# Greasy groove, acidic rim: questions for a designed binder

What kind of side chain suits a surface that is oily in the middle and charged at the edges? The target is a DNA-binding transcriptional regulator of the FrmR family from Euzebya, perhaps only one domain of it. At the site, its L58, L65, V66, L69, F86 and M87 offer nonpolar surface, S62 and T79 add hydroxyls, and E54, E80 and E83 bring negative charge. A binder must cover the oily part without leaving the polar groups poorly matched.

Structures and binding outcomes alike are computed here; nothing is measured.

The target sequence: MNTDRIPTEARADAIKRLRRAAGQLQAVARVLEEGGGDCVAVLRQLAAGKAAAERAGLKLLSAGLVECLTEAREDDLSTEEFEKLFMTLA

The binder is a 92-residue minibinder whose helices 3 and 4 hold most of the contacts. It is the first working design: PTVKELIQGLRETATGDFREEVGRLADEIEAAVDTGDLRIAKAALQEAFRRFFKIGERYVPKSPENPEIFKQLLDLFQQLLVKLRRMLEAAS

In silico complex, binder last:
């Protein structure tokens, strides 16, 4: 199944959210590299970046599933495969 | 939103073709939550979510309003899954 199956607006939103999450994770890496950061603050920021990426992934999967159920195509993932991916991300 | 508020959200969002089957799922999730055991609640939610995919397969193609209703229900299920996981992590 190609990512082009997912509606353009949903893909654009997911891209934006993923880039924001990546920036958060990169900021954590820089604090660790530079040293002197508060461990609790660093781990909380890491958790926030992880949560943001999960949310983006779940939204992307939801848009894809709705498309597949609305207009099935030969190359689509099965609902069982979608379920497995949802459970991985949630 | 609380777990109970999200469960009620499922009931309120499940209209038309979804009403009875999703209502039953909501009742089952709530009964599991009422045990007070988060592991029981999470297991029940995962099973309800698996059944929800089968409901989607049946009803999403049946009516032009069903894809949007299904999407809203799916969003609520995702919020429940994340919420229970985070509550379990906080309890450990």
């Amino acid at each position: 199944m190609n990512t082009d199956r997912i509606p353009t607006e949903a893909r654009a939103d997911a891209i934006k959210r993923l880039r924001r999450a990546a920036g958060q994770l990169q900021a954590v890496a820089r604090v660790l590299e530079e040293g002197g950061g508060d461990c609790v603050a660093v781990l909380r920021q890491l958790a926030a970046g992880k949560a943001a990426a999960e949310r983006a992934g779940l939204k992307l999967l939801s848009a894809g599933l709705v498309e597949c159920l609305t207009e099935a195509r030969e190359d689509d993932l099965s609902t069982e495969e979608f379920e497995k991916l949802f459970m991985t991300l949630a | 939103p609380t777990v109970k508020e999200l469960i009620q959200g499922l009931r309120e969002t499940a209209t038309g073709d979804f009403r009875e089957e999703v209502g039953r799922l909501a009742d089952e999730i709530e009964a599991a939550v009422d045990t007070g055991d988060l592991r029981i609640a999470k297991a029940a939610l995962q099973e309800a979510f698996r059944r929800f995919f089968k409901i989607g397969e049946r009803y999403v193609p049946k009516s032009p309003e069903n894809p949007e209703i299904f999407k809203q229900l799916l969003d609520l299920f995702q919020q429940l899954l994340v919420k229970l996981r985070r509550m379990l992590e906080a309890a450990s």

Each trial modifies the working design, which changes only when a trial is predicted to bind better; all of that trial's substitutions are then carried forward.

## 1. Q46M/F53H/K71V

Is the effect of Q46M/F53H/K71V on predicted affinity positive, negative, or null? On binder helix 3, Q46 touches target M87, and F53 lies against L65, E83 and F86. On helix 4, K71 rests on V66.

Result: Negative, by prediction; the working design stays. M46 and V71 keep their contacts, but H53 touches L65 and T79 and loses F86. Histidine is more polar than phenylalanine, which probably suits this oily patch less, though the three changes are not separated.

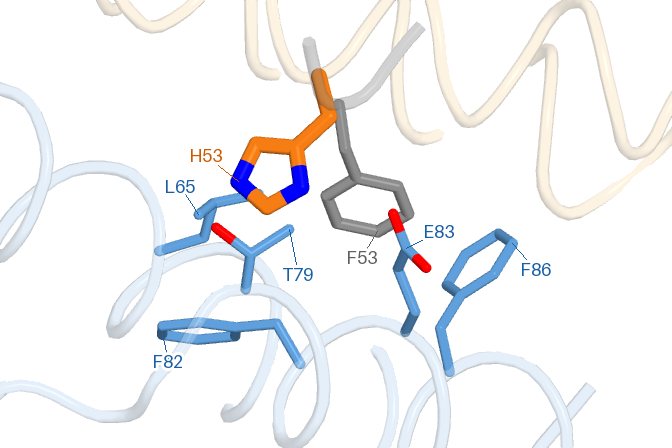
F53H, with the old side chain in gray, the new one in orange and target residues L65, T79, F82, E83 and F86 in blue. These views use one predicted model apiece and draw its polar contacts as dashes; a bond that most other predictions lack is treated as absent in the text.

## 2. F53Y/F70Y/R85Y

Does F53Y/F70Y/R85Y undermine what the working design already does well against the target? F53 is as before. F70, on helix 4, covers L65 and L69, while R85, further along, forms a salt bridge with E54 and touches A90.

Result: Yes, predicted binding gets worse, and the working design stays. Y53 loses F86, Y70 keeps only L69, and Y85 keeps A90 but not E54. A likely contributor is the loss of arginine's positive charge beside an acidic residue.

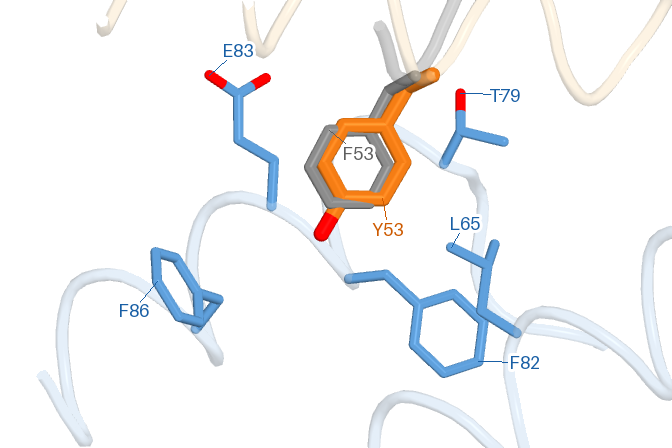
F53Y beside target residues L65, T79, F82, E83 and F86.

## 3. A14G/Q78N/L81I

Is A14G/Q78N/L81I something to regret ordering, on predicted binding? A14 sits in a loop away from the target. Q78, on helix 4, hydrogen-bonds to S62 and the backbone of L58 and lies against L58 and F86. L81, one turn on, covers M87 and A90.

Result: Not really; predicted binding is about unchanged, and the working design stays. N78 loses the backbone hydrogen bond but keeps its other contacts, and I81 keeps both of its own. Isoleucine is as nonpolar as leucine, which probably explains the easy swap.

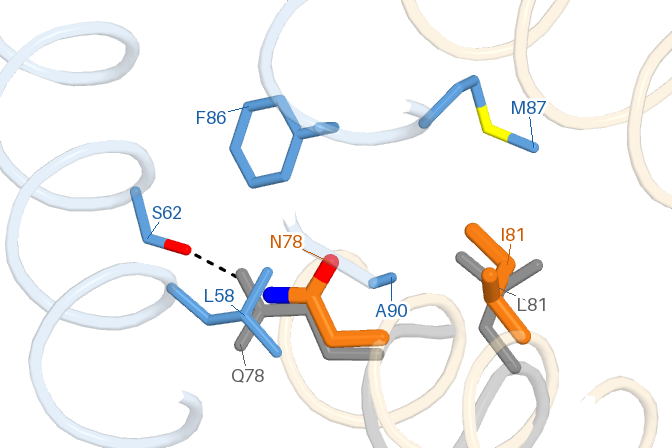
Q78N and L81I beside target residues L58, S62, F86, M87 and A90.

## 4. G56F/Q78L

Does G56F/Q78L improve predicted binding, or is it a liability? G56, on helix 3, only grazes L69. Q78 has the hydrogen bonds and contacts described in trial 3.

Result: It is a predicted liability, and the working design stays. The model does not place this variant reliably, so there are no new contacts to interpret, and the trial cannot say which substitution is at fault.

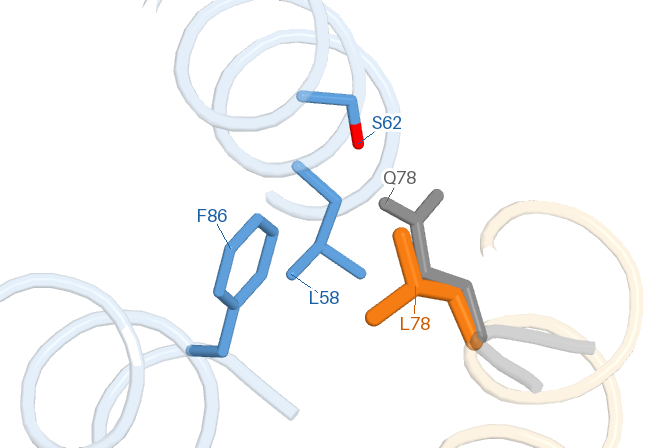
Q78L beside target residues L58, S62 and F86.

## 5. R50Y/K54R/L81A

Is the effect of R50Y/K54R/L81A on predicted affinity positive, negative, or null? R50 and K54 are neighbors on helix 3: R50 lies against E83, and K54 forms a salt bridge with E80. L81 covers M87 and A90.

Result: Negative, by prediction; the working design stays. Y50 still touches E83, R54 moves its salt bridge to E83, and A81 merely grazes A90. Alanine's small side chain probably covers too little here, but the cost cannot be assigned to one change.

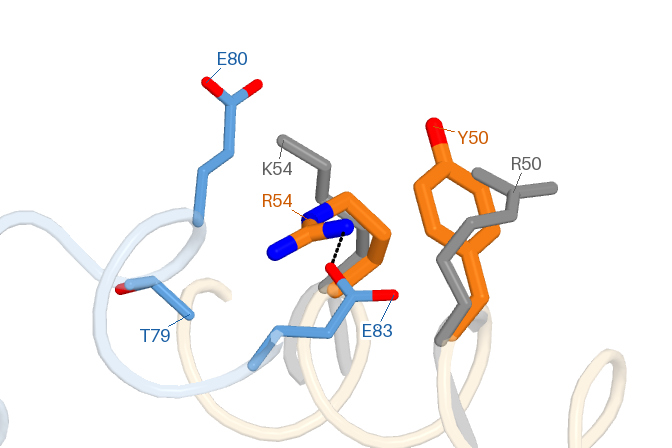
R50Y and K54R beside target residues T79, E80 and E83.

## 6. K54P/F70Y/L81T

Does K54P/F70Y/L81T undermine what the working design already does well? K54 holds its salt bridge with E80, F70 covers L65 and L69, and L81 covers M87 and A90.

Result: No, it keeps pace in the predictions, though not enough to replace the working design. P54 touches nothing steadily, Y70 keeps both leucines, and T81 only brushes A90. Q46 and R85 also lose contacts, with M87 and A90 respectively. The contacts do not explain why so many losses cost so little.

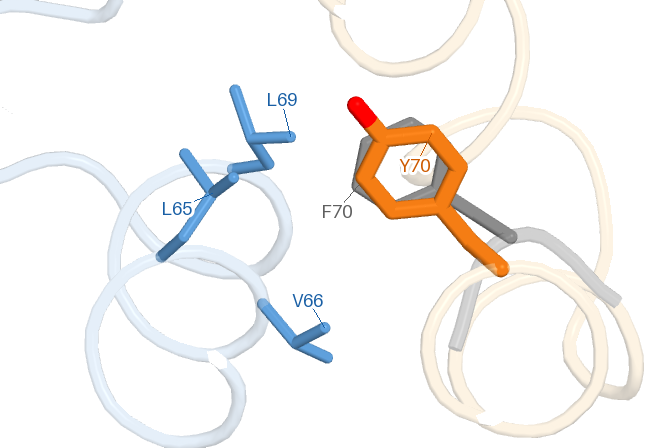
F70Y beside target residues L65, V66 and L69.

## 7. R39E/P67V

Is R39E/P67V something to regret ordering, on predicted binding? R39, on helix 3, has no steady contact with the target. P67, on helix 4, lightly meets V66 and T70.

Result: Not really; predicted binding is about the same, and the working design stays. E39 remains out of contact and V67 keeps the same light touch. A charge reversal this far from the target probably matters little.

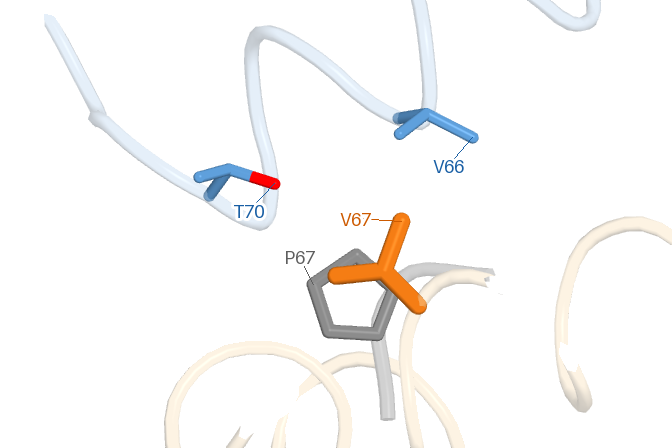
P67V beside target residues V66 and T70.

## 8. P67M/L81Q

Does P67M/L81Q improve predicted binding, or is it a liability? P67 has its light touch on V66 and T70, and L81 covers M87 and A90.

Result: It is a predicted liability, and the working design stays. M67 makes fuller contact with V66 and T70, and Q81 keeps both of its partners. F49 loses F86, which may contribute, but the contacts do not clearly explain the drop.

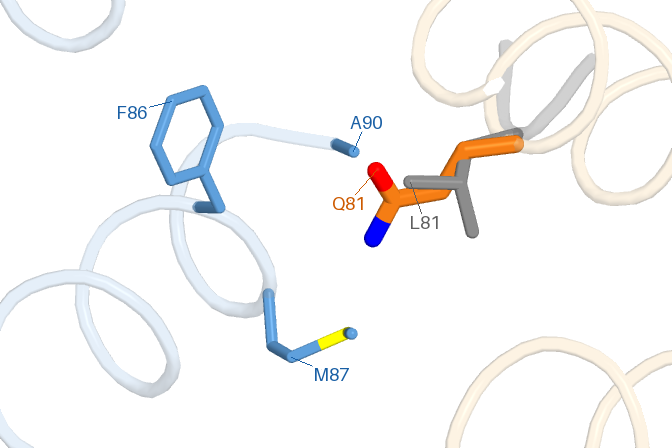
L81Q beside target residues F86, M87 and A90.

## 9. F49Q/E57V/L74Y

Is the effect of F49Q/E57V/L74Y on predicted affinity positive, negative, or null? F49, on helix 3, covers F86 and M87. E57, two turns on, hydrogen-bonds to T79. L74, on helix 4, lies against S62 and F86.

Result: Negative, by prediction; the working design stays. Q49 only grazes A90, V57 touches T79 without the hydrogen bond, and Y74 reaches L58 and F86. Polar glutamine probably makes a poor replacement for phenylalanine against F86 and M87, although three changes share the result.

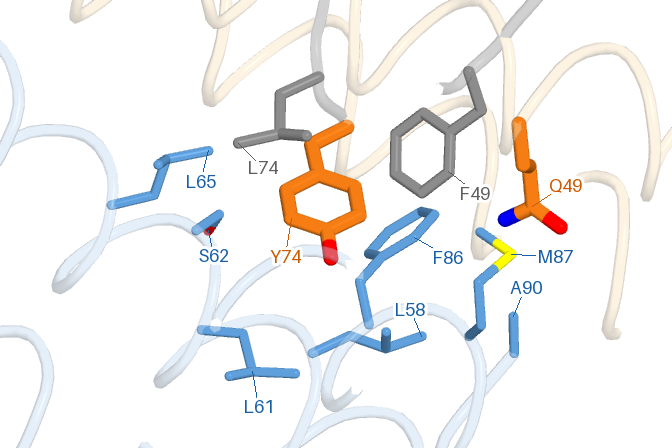
F49Q and L74Y beside target residues L58, L61, S62, L65, F86, M87 and A90.

## 10. K54Q/E57L/V82S

Does K54Q/E57L/V82S undermine what the working design already does well? K54 bridges to E80, E57 hydrogen-bonds to T79, and V82, on helix 4, grazes L58.

Result: Yes, predicted binding gets worse, and the working design stays. Q54 has no steady contact, L57 turns to L69, and S82 brushes A90. R50 gains a salt bridge with E83, evidently not enough to compensate. Leucine cannot replace glutamate's hydrogen bond to T79, a likely part of the cost.

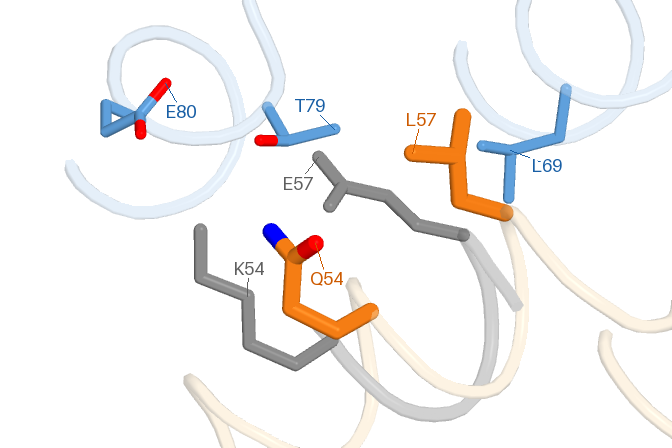
K54Q and E57L beside target residues L69, T79 and E80.

## 11. E57D/P67L

Is E57D/P67L something to regret ordering, on predicted binding? E57 has its hydrogen bond to T79, and P67 its light touch on V66 and T70.

Result: Probably; predicted binding gets worse, and the working design stays. L67 touches the same residues as before, while D57 loses T79 and only grazes L69. Aspartate keeps the charge but is shorter, so reach is the likelier problem.

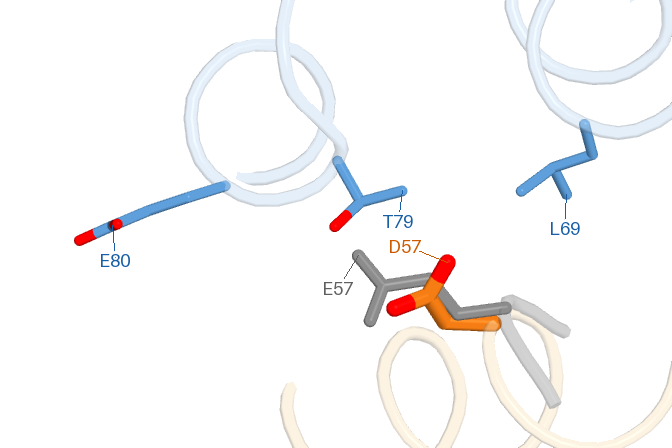
E57D beside target residues L69, T79 and E80.

## 12. E57N/L74N/L81Y

Does E57N/L74N/L81Y improve predicted binding, or is it a liability? E57 bonds to T79, L74 lies against S62 and F86, and L81 covers M87 and A90.

Result: It is a predicted liability, and the working design stays. The modelled placement is too uncertain to read new contacts. Polar asparagine probably suits leucine's place at 74 poorly, but the trial does not isolate it.

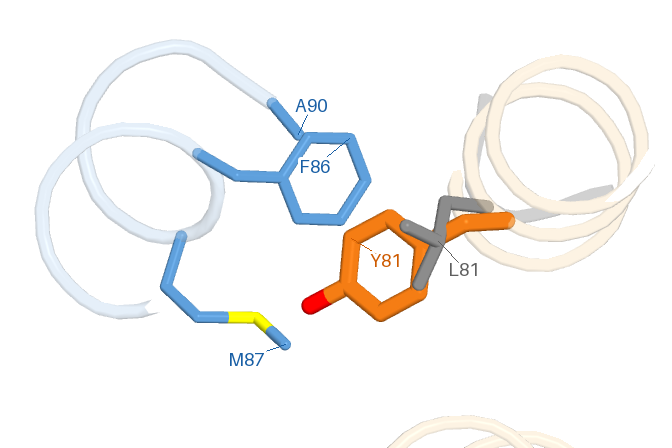
L81Y beside target residues F86, M87 and A90.

## 13. F49L/R85K

Is the effect of F49L/R85K on predicted affinity positive, negative, or null? F49 covers F86 and M87. R85 bridges to E54 and touches A90.

Result: Null, by prediction; the working design stays. L49 keeps M87 but loses F86, and K85 gives up the salt bridge while gaining a hydrogen bond to the backbone of A90. Both replacements preserve the basic character, nonpolar at 49 and positive at 85, which probably limits the cost.

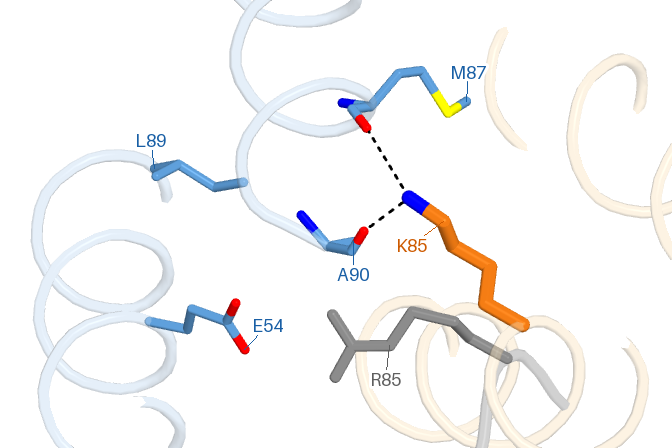
R85K beside target residues E54, M87, L89 and A90.

## 14. E57K/L74K/Q78N

Does E57K/L74K/Q78N undermine what the working design already does well? E57 bonds to T79, L74 lies against S62 and F86, and Q78 bonds to S62 and the L58 backbone.

Result: Yes, severely: predicted binding is far worse, and the working design stays. No reliable placement emerges, so contacts cannot be compared. Q78N is tolerated in trial 3, so suspicion falls on the lysines; a charge at 74 probably fits badly against nonpolar surface.

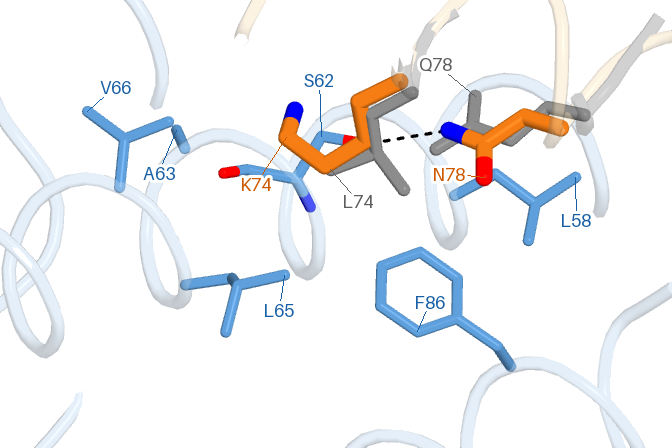
L74K and Q78N beside target residues L58, S62, A63, L65, V66 and F86.

## 15. P67V/Q78V

Is P67V/Q78V something to regret ordering, on predicted binding? P67 lightly meets V66 and T70. Q78 has its hydrogen bonds to S62 and the L58 backbone, plus contact with L58 and F86.

Result: No, it improves predicted binding, and both substitutions enter the working design. V67 keeps its light touch. V78 gives up the hydrogen bonds but still covers L58 and F86, where a nonpolar side chain probably fits well. P67V makes little difference in trial 7, so Q78V is the likelier source, though not a proven one.

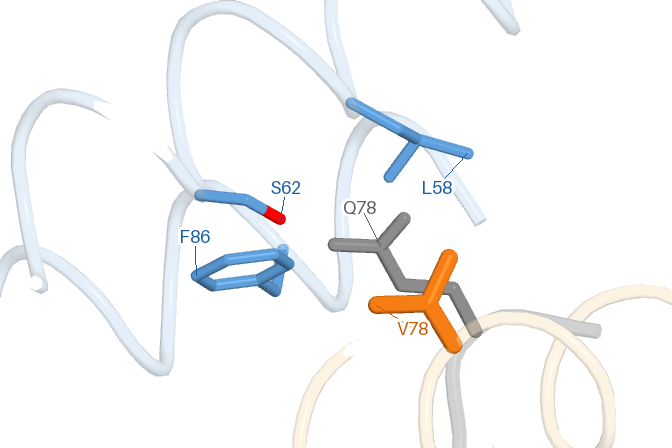
Q78V beside target residues L58, S62 and F86.

## 16. I29T/F53L/Y59L

Does I29T/F53L/Y59L improve predicted binding, or is it a liability? I29, on helix 2, and Y59, on helix 3, have no steady target contact. F53 now touches L65, T79, F82, E83 and F86.

Result: It improves predicted binding, and all three substitutions join the working design. T29 and L59 stay out of contact, while L53 touches only E83. Fewer contacts alongside a better prediction is a puzzle that the interface does not explain.

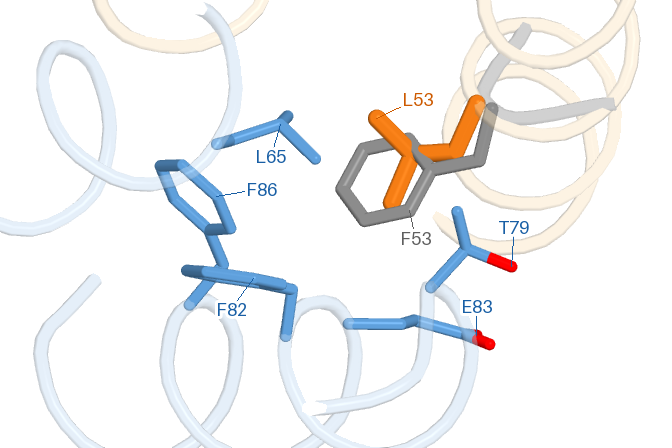
F53L beside target residues L65, T79, F82, E83 and F86.

## 17. T13V/R39N

Is the effect of T13V/R39N on predicted affinity positive, negative, or null? T13, on helix 1, and R39, on helix 3, both lack steady target contact.

Result: Null, by prediction; the working design stays. V13 and N39 remain out of contact, which probably explains the small effect.

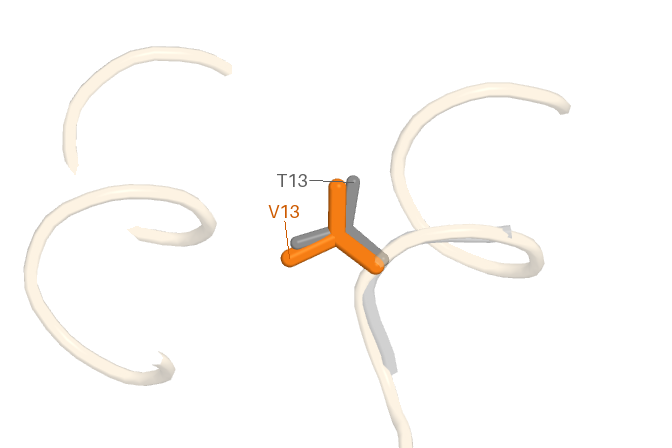
T13V, with no target residue close enough to be drawn.

## Where does the design end up?

The best design is the one from trial 16, carrying I29T, F53L, Y59L, P67V and Q78V. It is predicted to bind far better than the starting design: PTVKELIQGLRETATGDFREEVGRLADETEAAVDTGDLRIAKAALQEAFRRFLKIGERLVPKSPENVEIFKQLLDLFVQLLVKLRRMLEAAS

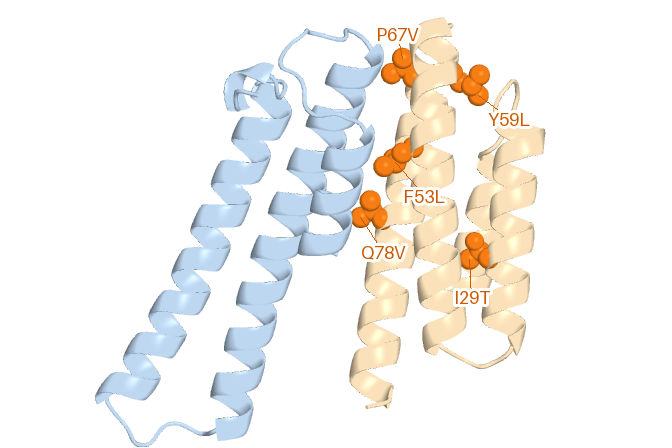
The whole final complex, with the target in pale blue, the binder in pale orange and the side chains that differ from the start as orange spheres.

## What does this target want from a binder?

The predictions favor nonpolar side chains over the oily center. Binder position 78 does best with valine, facing L58 and F86. Position 74 looks best left as leucine, since tyrosine, asparagine and lysine all appear in losing trials. Position 49 tolerates leucine, but glutamine there accompanies a loss. Position 53 favors leucine over histidine or tyrosine, for reasons the contacts leave open.

At the rim, the predictions favor keeping glutamate at 57, close to T79: all five replacements tried there come with worse binding, though always in company. Position 85 seems to want a positive charge near E54, as lysine holds level and tyrosine does not. The salt bridge from K54 to E80 is less clearly needed, because a trial that removes it breaks even.

Position 81 is harder to read. Isoleucine and threonine appear in neutral trials; alanine, glutamine and tyrosine appear in losing ones. Leucine remains the safe choice.

What to avoid, then, is lysine or asparagine at 74, glutamine at 49, and casual changes at 57. Positions without target contact, such as 13 and 39, offer little predicted gain in the trials here.